A leucine on one of the target's strands, within reach of two binder loops, marked the site, with phenylalanines and acidic loop residues around it. The target was a DUF4286 domain-containing protein from Porphyromonas macacae, and the binder was a nanobody. All structures and outcomes here were predicted by a model, not measured in an experiment.

Target sequence: MILYNTSFFIEKSLEQEFIDFYEKHLLSLIQAESLFEKFAMFRITTQHDPEMAGYALHLYVRNREILGEYIERIQPEFAEVLSKRFGERVLSFSTEMEQI

Starting nanobody: QVQLQESGGGSVQAGGSLTLSCAASGYSFRLRIYGWFRQAPGKENEGVAAILVLFNETTYADSVKGRFTISRDNAKDTVYLRMNSLKPEDTAIYYCASRSANPSAGDEYAYWGQGTQVTVSS

Predicted starting complex, target first:
């Protein structure tokens, strides 16, 4: 089992806009695919900077072949849709983790 | 758009100290990487230090480790380069530059300040 995490950081003033945009536009990209065993969006509750908000999207995939399909086909569309709306006002980065 | 203005350059004797400032304007200061670069006459542009502002994660060129410190002030949208134990070979024009911290954006610094001269005499 592989966990693919994508963290998002955004100014607090844009937090609600980001959540609404995720629910309206990005969630359907994830749900339209049969790639994931499960997924969830989490709010990062560690308060390093009160003017920032952080979120983590957890995607559980069975193996690296399926993860490869997500990275090559779905993630670019996800990133493009996000970039068109928020530009450089959202920072995202991803971490691949393997279940031990 | 990001605009960058350096200040704090000048002349100093070897062994002295200077602090450079880079005032950033625009939005997303916390979401960017800021770097200090320098160019001496007849030499290539050299990266000196960089900071990912959100996490206060810093990197340094080997030639300045232990002597230079990069830092940020989130309240002023400003990055600093504190230069201690200055040597004549540190003489250069110092530039502040900025790039996106997003891995998908690549490593290129898209925004540059005008530069500030640092002169270290023996």
């Amino acid at each position: 089992m592989i966990l693919y995490n994508t963290s998002f950081f955004i100014e607090k003033s844009l937090e609600q806009e980001f959540i609404d945009f995720y629910e309206k536009h990005l969630l359907s990209l994830i749900q339209a695919e049969s790639l994931f065993e499960k997924f969830a969006m989490f709010r990062i509750t560690t308060q390093h900077d009160p003017e920032m908000a952080g979120y983590a999207l957890h995607l559980y995939v069975r193996n690296r072949e399926i993860l490869g399909e997500y990275i090559e086909r779905i993630q670019p569309e996800f990133a493009e849709v996000l970039s068109k709306r928020f530009g450089e006002r959202v920072l995202s980065f991803s971490t691949e983790m393997e279940q031990i | 758009q990001v605009q960058l203005q350096e200040s704090g350059g000048g002349s100093v004797q070897a062994g002295g100290s200077l602090t450079l400032s880079c005032a950033a304007s625009g939005y997303s200061f916390r979401l960017r990487i800021y770097g200090w670069f320098r160019q001496a006459p007849g030499k290539e542009n050299e990266g000196v230090a960089a900071i990912l502002v959100l996490f206060n994660e810093t990197t340094y060129a080997d030639s300045v480790k232990g002597r230079f410190t990069i830092s940020r002030d989130n309240a002023k949208d400003t990055v600093y380069l504190r230069m201690n134990s200055l040597k004549p070979e540190d003489t250069a024009i110092y530039y502040c530059a900025s790039r996106s911290a997003n891995p998908s954006a690549g490593d290129e610094y898209a925004y540059w300040g005008q530069g500030t001269q640092v002169t270290v005499s023996s």

Numbering ran sequentially along each chain, without an antibody scheme. The starting nanobody served as the first lead.

## Variant 1: CDR3

The way I saw it, Arg99 to Lys, Asn102 to Ser and Pro103 to Ile together meant a large loss in predicted binding. The variant could not be placed reliably on the target. Arg99 had made no lasting contact, but Asn102 had hydrogen-bonded to the backbone of target Val90 and Ser92 while touching Leu91, and Pro103 had rested on target Phe93. A shorter serine and the loss of proline's rigidity may have undone that fit.

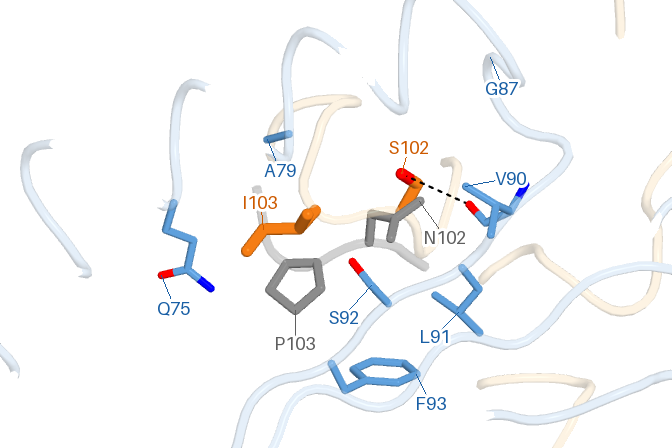
Asn102 to Ser and Pro103 to Ile near target Val90, Leu91, Ser92 and Phe93, with old side chains gray, new ones orange and target residues blue. Only one of the repeated predictions is pictured each time, with dashes for its possible hydrogen bonds; some don't hold up in repeat predictions, and the text doesn't count them.

## Variant 2: CDR2

Applied to the current lead, Phe55 to Tyr disfavored predicted binding. Phenylalanine had lain against target Phe9 and Phe93, whereas tyrosine kept only Phe93. In this setting, the added hydroxyl may have shifted the ring.

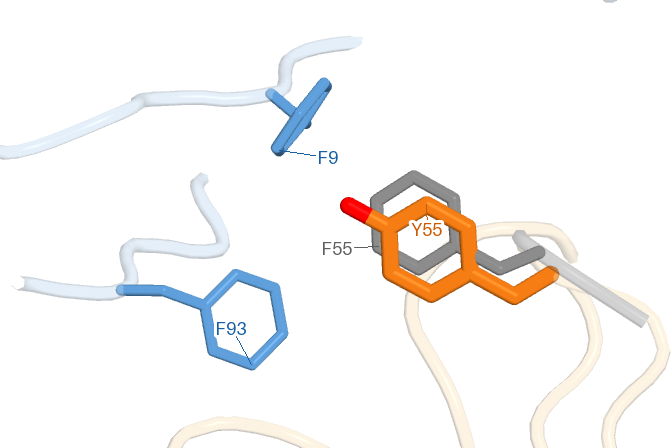
Phe55 to Tyr beside target Phe9 and Phe93.

## Variant 3: CDR1 and CDR2

With Tyr27 to Trp and Leu54 to Ile, the binder was expected to grip about as tightly as the current lead. Trp27 gave up the tyrosine's contact with target Arg89, and Ile54 met target Phe9 as leucine had. The Arg89 contact seemed dispensable. Neither mutation was kept.

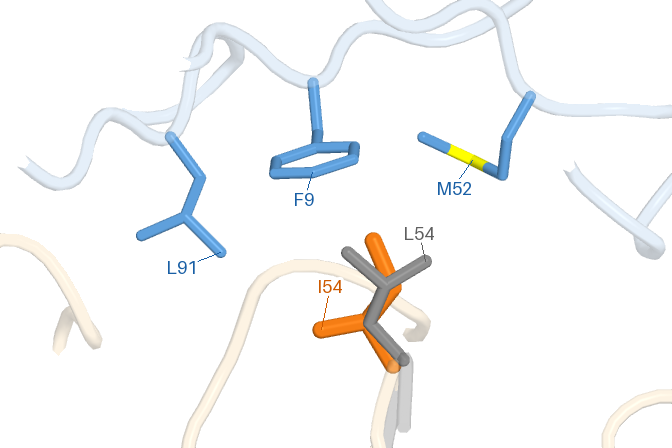
Leu54 to Ile near target Phe9, Met52 and Leu91.

## Variant 4: CDR2

The modeled complex suggested that Phe55 to Gln loosened binding. Glutamine retained target Phe93 but lost Phe9, and a new contact between binder Ser100 and target Glu88 did not compensate. A flexible amide was probably a poor cover for these aromatic rings.

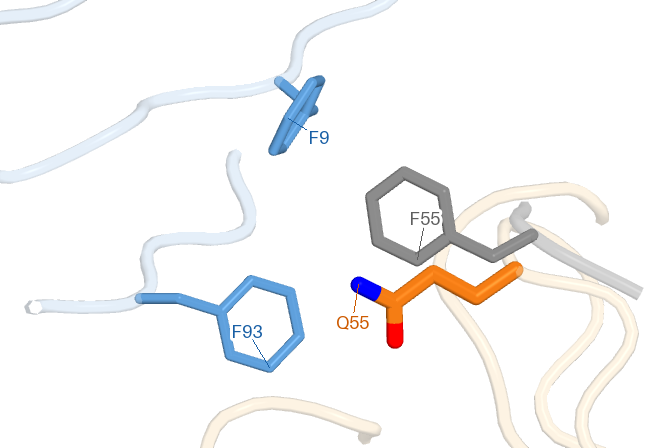
Phe55 to Gln beside target Phe9 and Phe93.

## Variant 5: CDR1 and CDR3

As far as predicted binding went, Arg30 to Ser, Leu31 to Tyr and Ser100 to His were beneficial together. Ser30 traded arginine's salt bridges with target Asp49 and Glu51 for a hydrogen bond to Asp49, staying against Met52. Tyr31 left target Phe9 but kept leucine's contacts with Met52, Arg89, Val90 and Leu91. It also reached Ile10 and hydrogen-bonded to Glu11 and the backbone of Glu11 and Arg89.

His100, replacing a largely unengaged serine, bonded to the target's Glu88 backbone and leaned on Glu88 and Leu91. Elsewhere, binder Tyr27 gained a hydrogen bond to target Glu88, Leu54 reached Leu91, and Phe55 reached His48. This variant became the current lead.

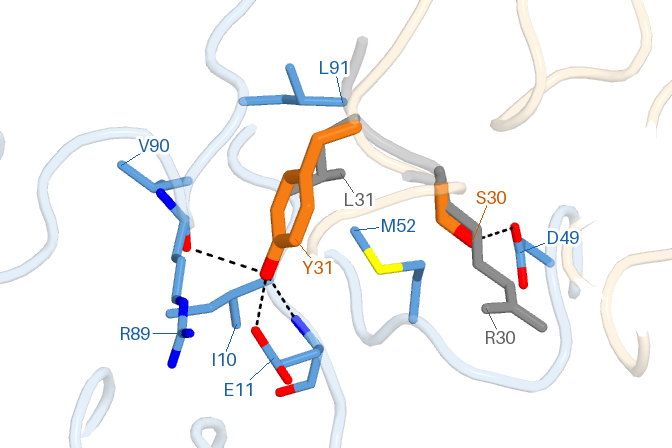
Leu31 to Tyr and Arg30 to Ser among target Glu11, Asp49, Met52, Arg89 and Leu91.

## Variant 6: CDR1

I read Tyr31 to Leu as a loss for predicted binding. Leucine regained target Phe9 but could not make tyrosine's hydrogen bonds, and a new link from binder Ser28 to target Glu11 did not make up the difference. This reversal isolated the value of Tyr31, which probably lay in combining a broad ring with a polar tip.

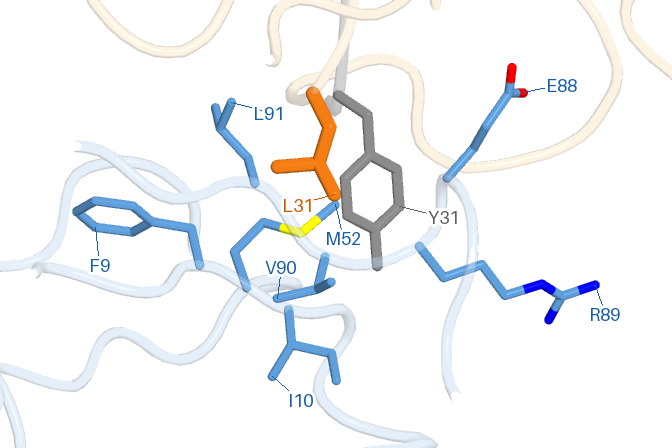
Tyr31 to Leu among target Phe9, Met52, Arg89, Val90 and Leu91.

## Variant 7: CDR1 and CDR3

Applied to the current lead, Tyr31 to Val and Asn102 to Asp strongly disfavored modeled binding. Of tyrosine's target partners, valine retained only Leu91. Asp102 merely grazed Leu91 and lost the bonds to the Val90 and Ser92 backbone, plausibly because aspartate lacks asparagine's hydrogen-bond donor.

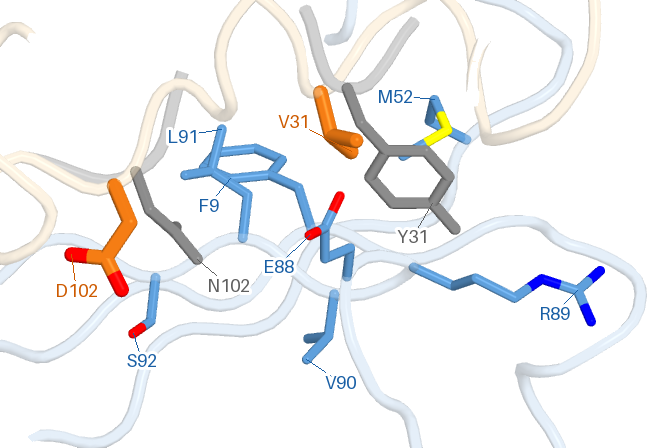
Tyr31 to Val and Asn102 to Asp near target Met52, Val90, Leu91 and Ser92.

## Variant 8: CDR2 and CDR3

Once Val53 to Tyr, Phe55 to His and Asn102 to Leu were made, the predicted grip was far looser. No dependable complex emerged. Val53 had only brushed target Asp49, while Phe55 had covered Phe9, His48 and Phe93. Leucine's side chain could not supply Asn102's hydrogen bonds, though any of the mutations might have contributed.

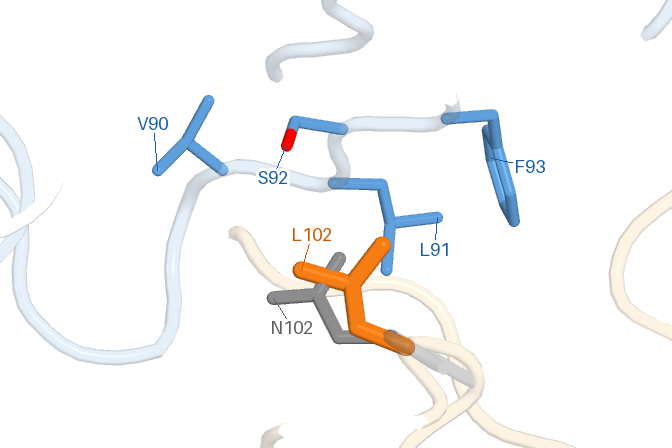
Asn102 to Leu, laid onto the earlier design's pose, near target Val90, Leu91, Ser92 and Phe93.

## Variant 9: CDR1 and CDR3

The model suggested that Ser30 to Arg, Tyr31 to Leu and His100 to Ala loosened binding. Arg30 restored the salt bridges to target Asp49 and Glu51. However, Leu31 touched only Met52, Arg89 and Val90, and Ala100 met Glu88 without histidine's hydrogen bond. The charge pairing apparently did not offset those losses.

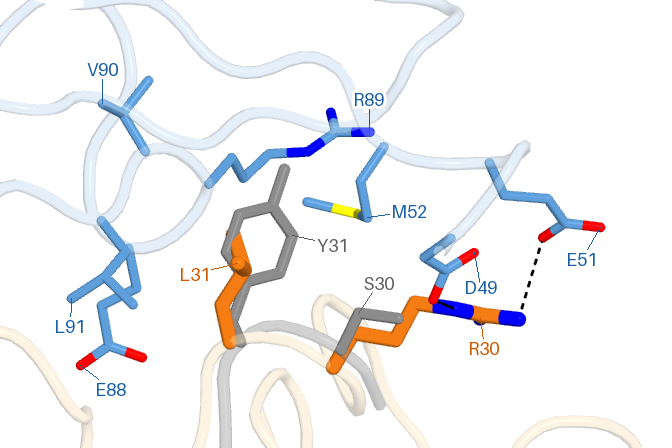
Tyr31 to Leu and Ser30 to Arg near target Asp49, Glu51, Met52 and Arg89.

## Variant 10: CDR1 and CDR2

For predicted binding, Tyr31 to Trp with Val53 to Ile was highly detrimental. The binding arrangement became uncertain. Tryptophan may have been too bulky for tyrosine's place between target Glu11 and Arg89, although the larger isoleucine near target Asp49 could not be excluded as a cause.

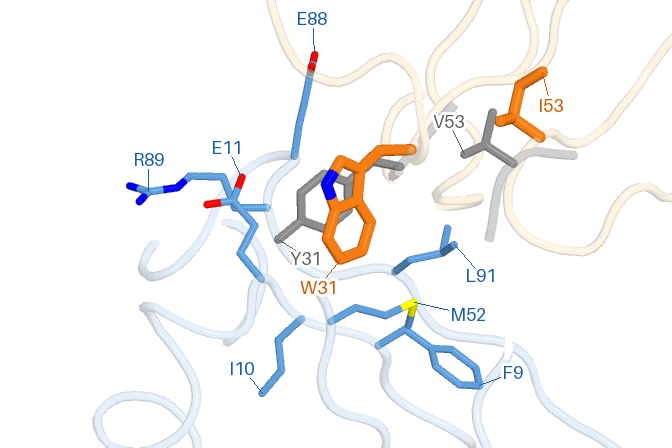
Tyr31 to Trp and Val53 to Ile near target Glu11, Met52, Arg89 and Leu91.

## Variant 11: CDR1 and CDR3

As I saw it, Ser28 to Asn, Tyr31 to Arg and Pro103 to Lys were a major loss for computed binding. The model found no convincing placement. Ser28 had lacked a steady partner, but the other mutations put flexible, charged chains where rings had met target Met52, Leu91 and Phe93, probably a poor match for that hydrophobic surface.

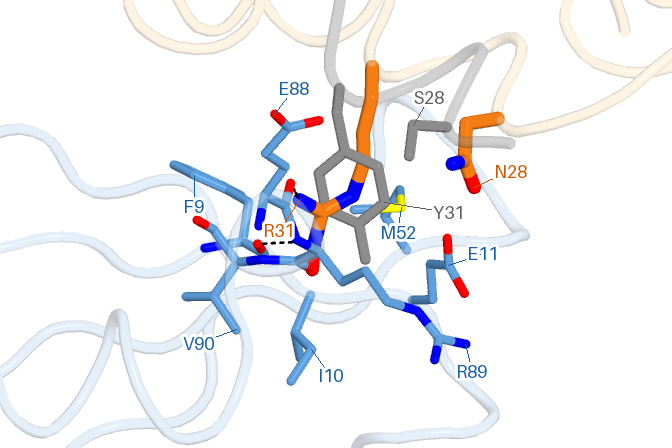
Tyr31 to Arg and Ser28 to Asn near target Glu11, Met52, Glu88 and Arg89.

## Variant 12: CDR1 and CDR3

On the current lead, Ser28 to Asp, His100 to Pro and Asn102 to His heavily disfavored predicted binding. No trustworthy pose remained. Beyond adding charge at the unengaged position 28, the variant replaced the CDR3 residues bonded to the backbone of target Glu88, Val90 and Ser92. Proline may also have bent the loop.

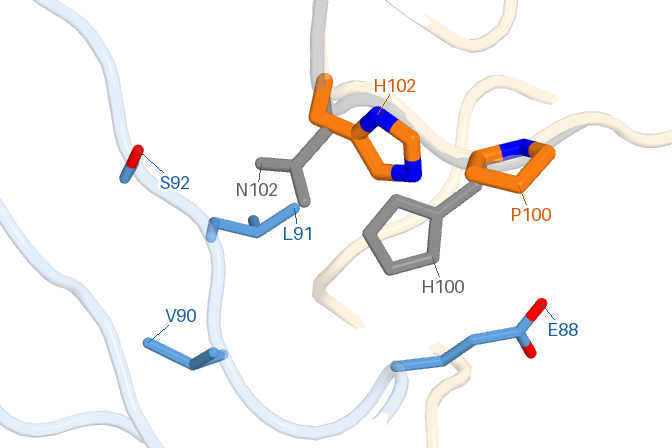
Asn102 to His and His100 to Pro, laid onto the earlier design's pose, near target Glu88, Val90 and Ser92.

## Variant 13: CDR1 and CDR2

With Ser30 to Thr and Val53 to Ser, the binder was expected to hold much more loosely. Its position on the target was unresolved. Ser30 had bonded to target Asp49 and touched Met52, while Val53 had skimmed Asp49. Those contacts did not explain so large a drop from such modest mutations.

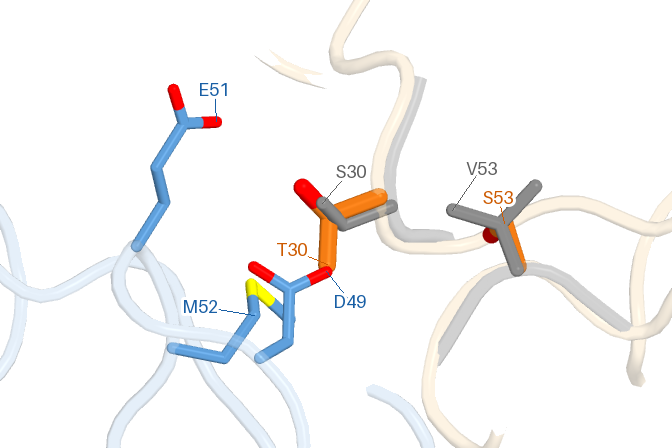
Ser30 to Thr and Val53 to Ser, laid onto the earlier design's pose, near target Asp49, Glu51 and Met52.

## Variant 14: CDR2

The modeled complex indicated that Leu54 to Val tightened binding. Valine touched target Phe9, Met52 and Leu91 just as leucine had, while the binder's Tyr27 lost its bond to Glu88 and Ala101 lost Leu91. The contacts did not account for the gain, though the smaller side chain may have seated more easily. This became the current lead.

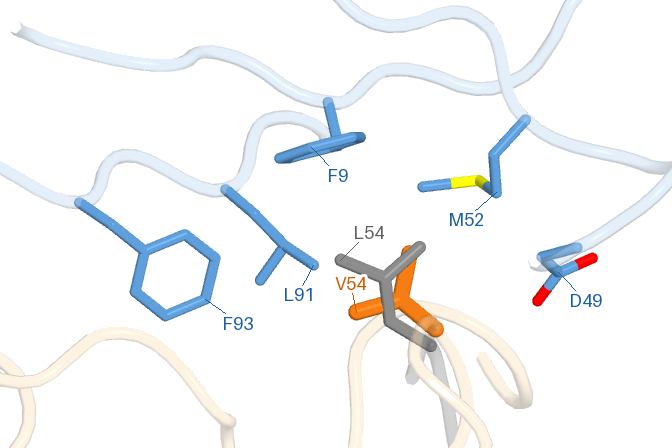
Leu54 to Val among target Phe9, Met52, Leu91 and Phe93.

## Variant 15: CDR1 and CDR2

As far as modeled binding went, Ser30 to Phe, Tyr31 to Ala and Phe55 to Tyr were severely detrimental. Without a credible complex, the effect at position 55, beside target Phe9 and Phe93, was unreadable. Phe30 removed the hydroxyl that had bonded to target Asp49 and Glu51, and Ala31 removed tyrosine's ring and hydroxyl, either of which could have mattered.

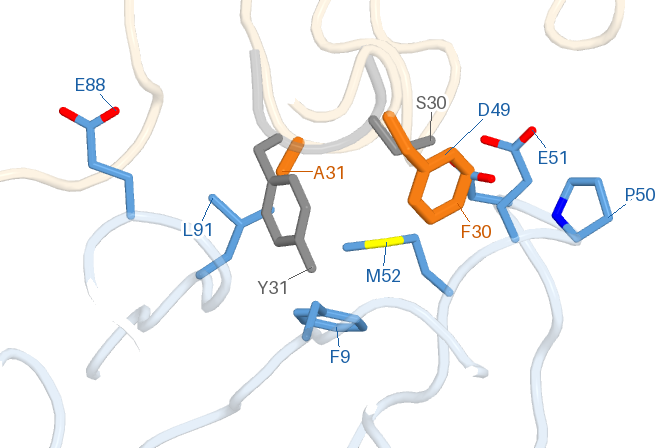
Tyr31 to Ala and Ser30 to Phe, laid onto the earlier design's pose, near target Asp49, Glu51, Met52 and Leu91.

## Variant 16: CDR2 and CDR3

To my eye, Phe55 to Tyr with Ala110 to Asp was a gain for predicted binding. Tyr55 kept target Phe9 and Phe93 and added His48, while binder Val54 also reached Phe93. Position 110 had no stable target contact before or after. Tyrosine had lost Phe9 in variant 2, so its fit seemed to depend on the surrounding binder, though an indirect benefit from Asp110 remained possible. Both mutations entered the current lead.

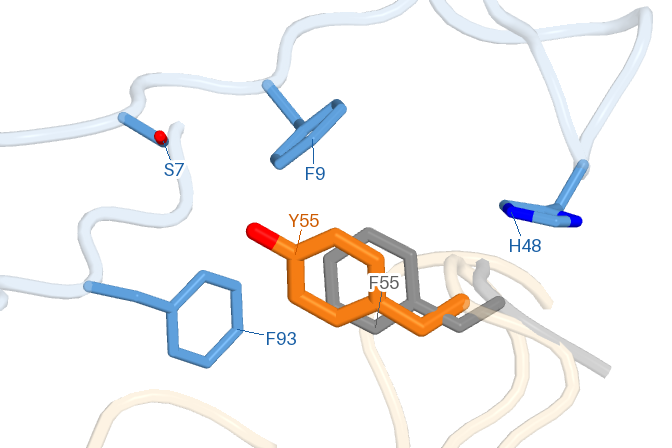
Phe55 to Tyr among target Ser7, Phe9, His48 and Phe93.

## Variant 17: CDR1 and CDR3

Applied to the current lead, Tyr31 to Asp and His100 to Arg sharply disfavored computed binding. The variant had no reliable docking position. Aspartate removed the ring and may have been repelled by target Glu11. Arginine replaced the histidine bonded to target Glu88's backbone, and its favorable charge did not rescue the pair.

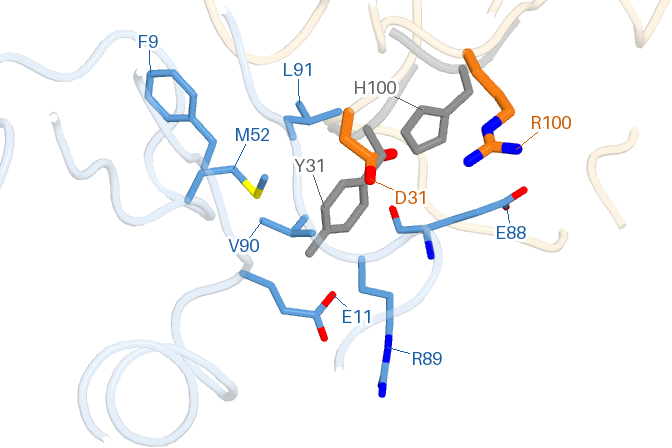
Tyr31 to Asp and His100 to Arg, laid onto the earlier design's pose, near target Glu11, Glu88, Arg89 and Leu91.

## Variant 18: CDR1 and CDR2

After Tyr27 to Ser, Val53 to Ala and Tyr55 to Ile, the predicted grip was looser. Ser27 lost faint contacts with target Glu88 and Arg89, and Ala53 still grazed Asp49. Ile55 kept target Phe9 and His48, but both it and binder Val54 lost Phe93, suggesting that a ring covered this patch better. Binder Ser30 also lost its bond to Glu51.

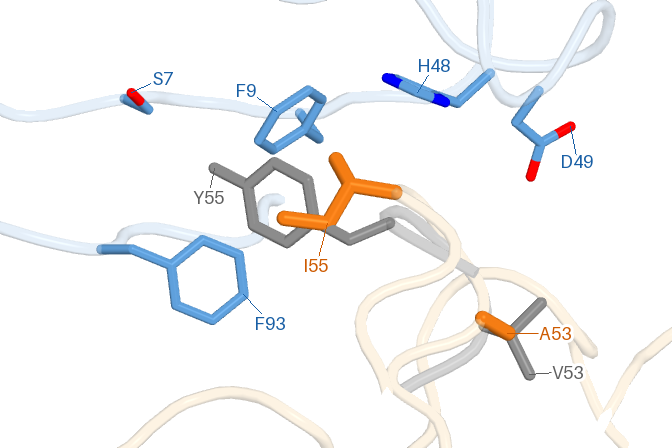
Tyr55 to Ile and Val53 to Ala near target Phe9, His48, Asp49 and Phe93.

## The resulting design

Variant 16 was the best overall, with a confidently modeled interface and far better predicted binding than the start. It carried Arg30 to Ser, Leu31 to Tyr, Leu54 to Val, Phe55 to Tyr, Ser100 to His and Ala110 to Asp.

Final nanobody: QVQLQESGGGSVQAGGSLTLSCAASGYSFSYRIYGWFRQAPGKENEGVAAILVVYNETTYADSVKGRFTISRDNAKDTVYLRMNSLKPEDTAIYYCASRHANPSAGDEYDYWGQGTQVTVSS

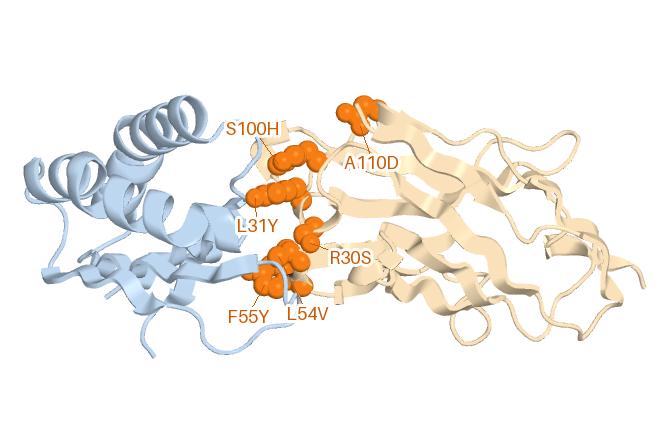
The final complex, with the target pale blue, the binder pale orange and side chains differing from the start as orange spheres.

The predictions favored tyrosine at binder position 31, covering target Met52 and Leu91 while hydrogen-bonding to Glu11 and the Arg89 backbone. They favored a compact valine at 54 and an aromatic ring at 55 over target Phe9 and Phe93, with the choice of tyrosine or phenylalanine depending on context. Serine at 30 served the acidic Asp49 and Glu51 without a salt bridge, though its benefit was never isolated. Binder framework residues Arg72 and Asn74 added hydrogen bonds to the target's His48 backbone and Asp49, respectively.

In CDR3, the predictions favored His100 and Asn102 bonding to the target backbone at Glu88, Val90 and Ser92, with Pro103 against Phe93. They argued against non-aromatic residues at 55 and against replacing Tyr31, Asn102 or Pro103, although the last two were only ever changed alongside other mutations.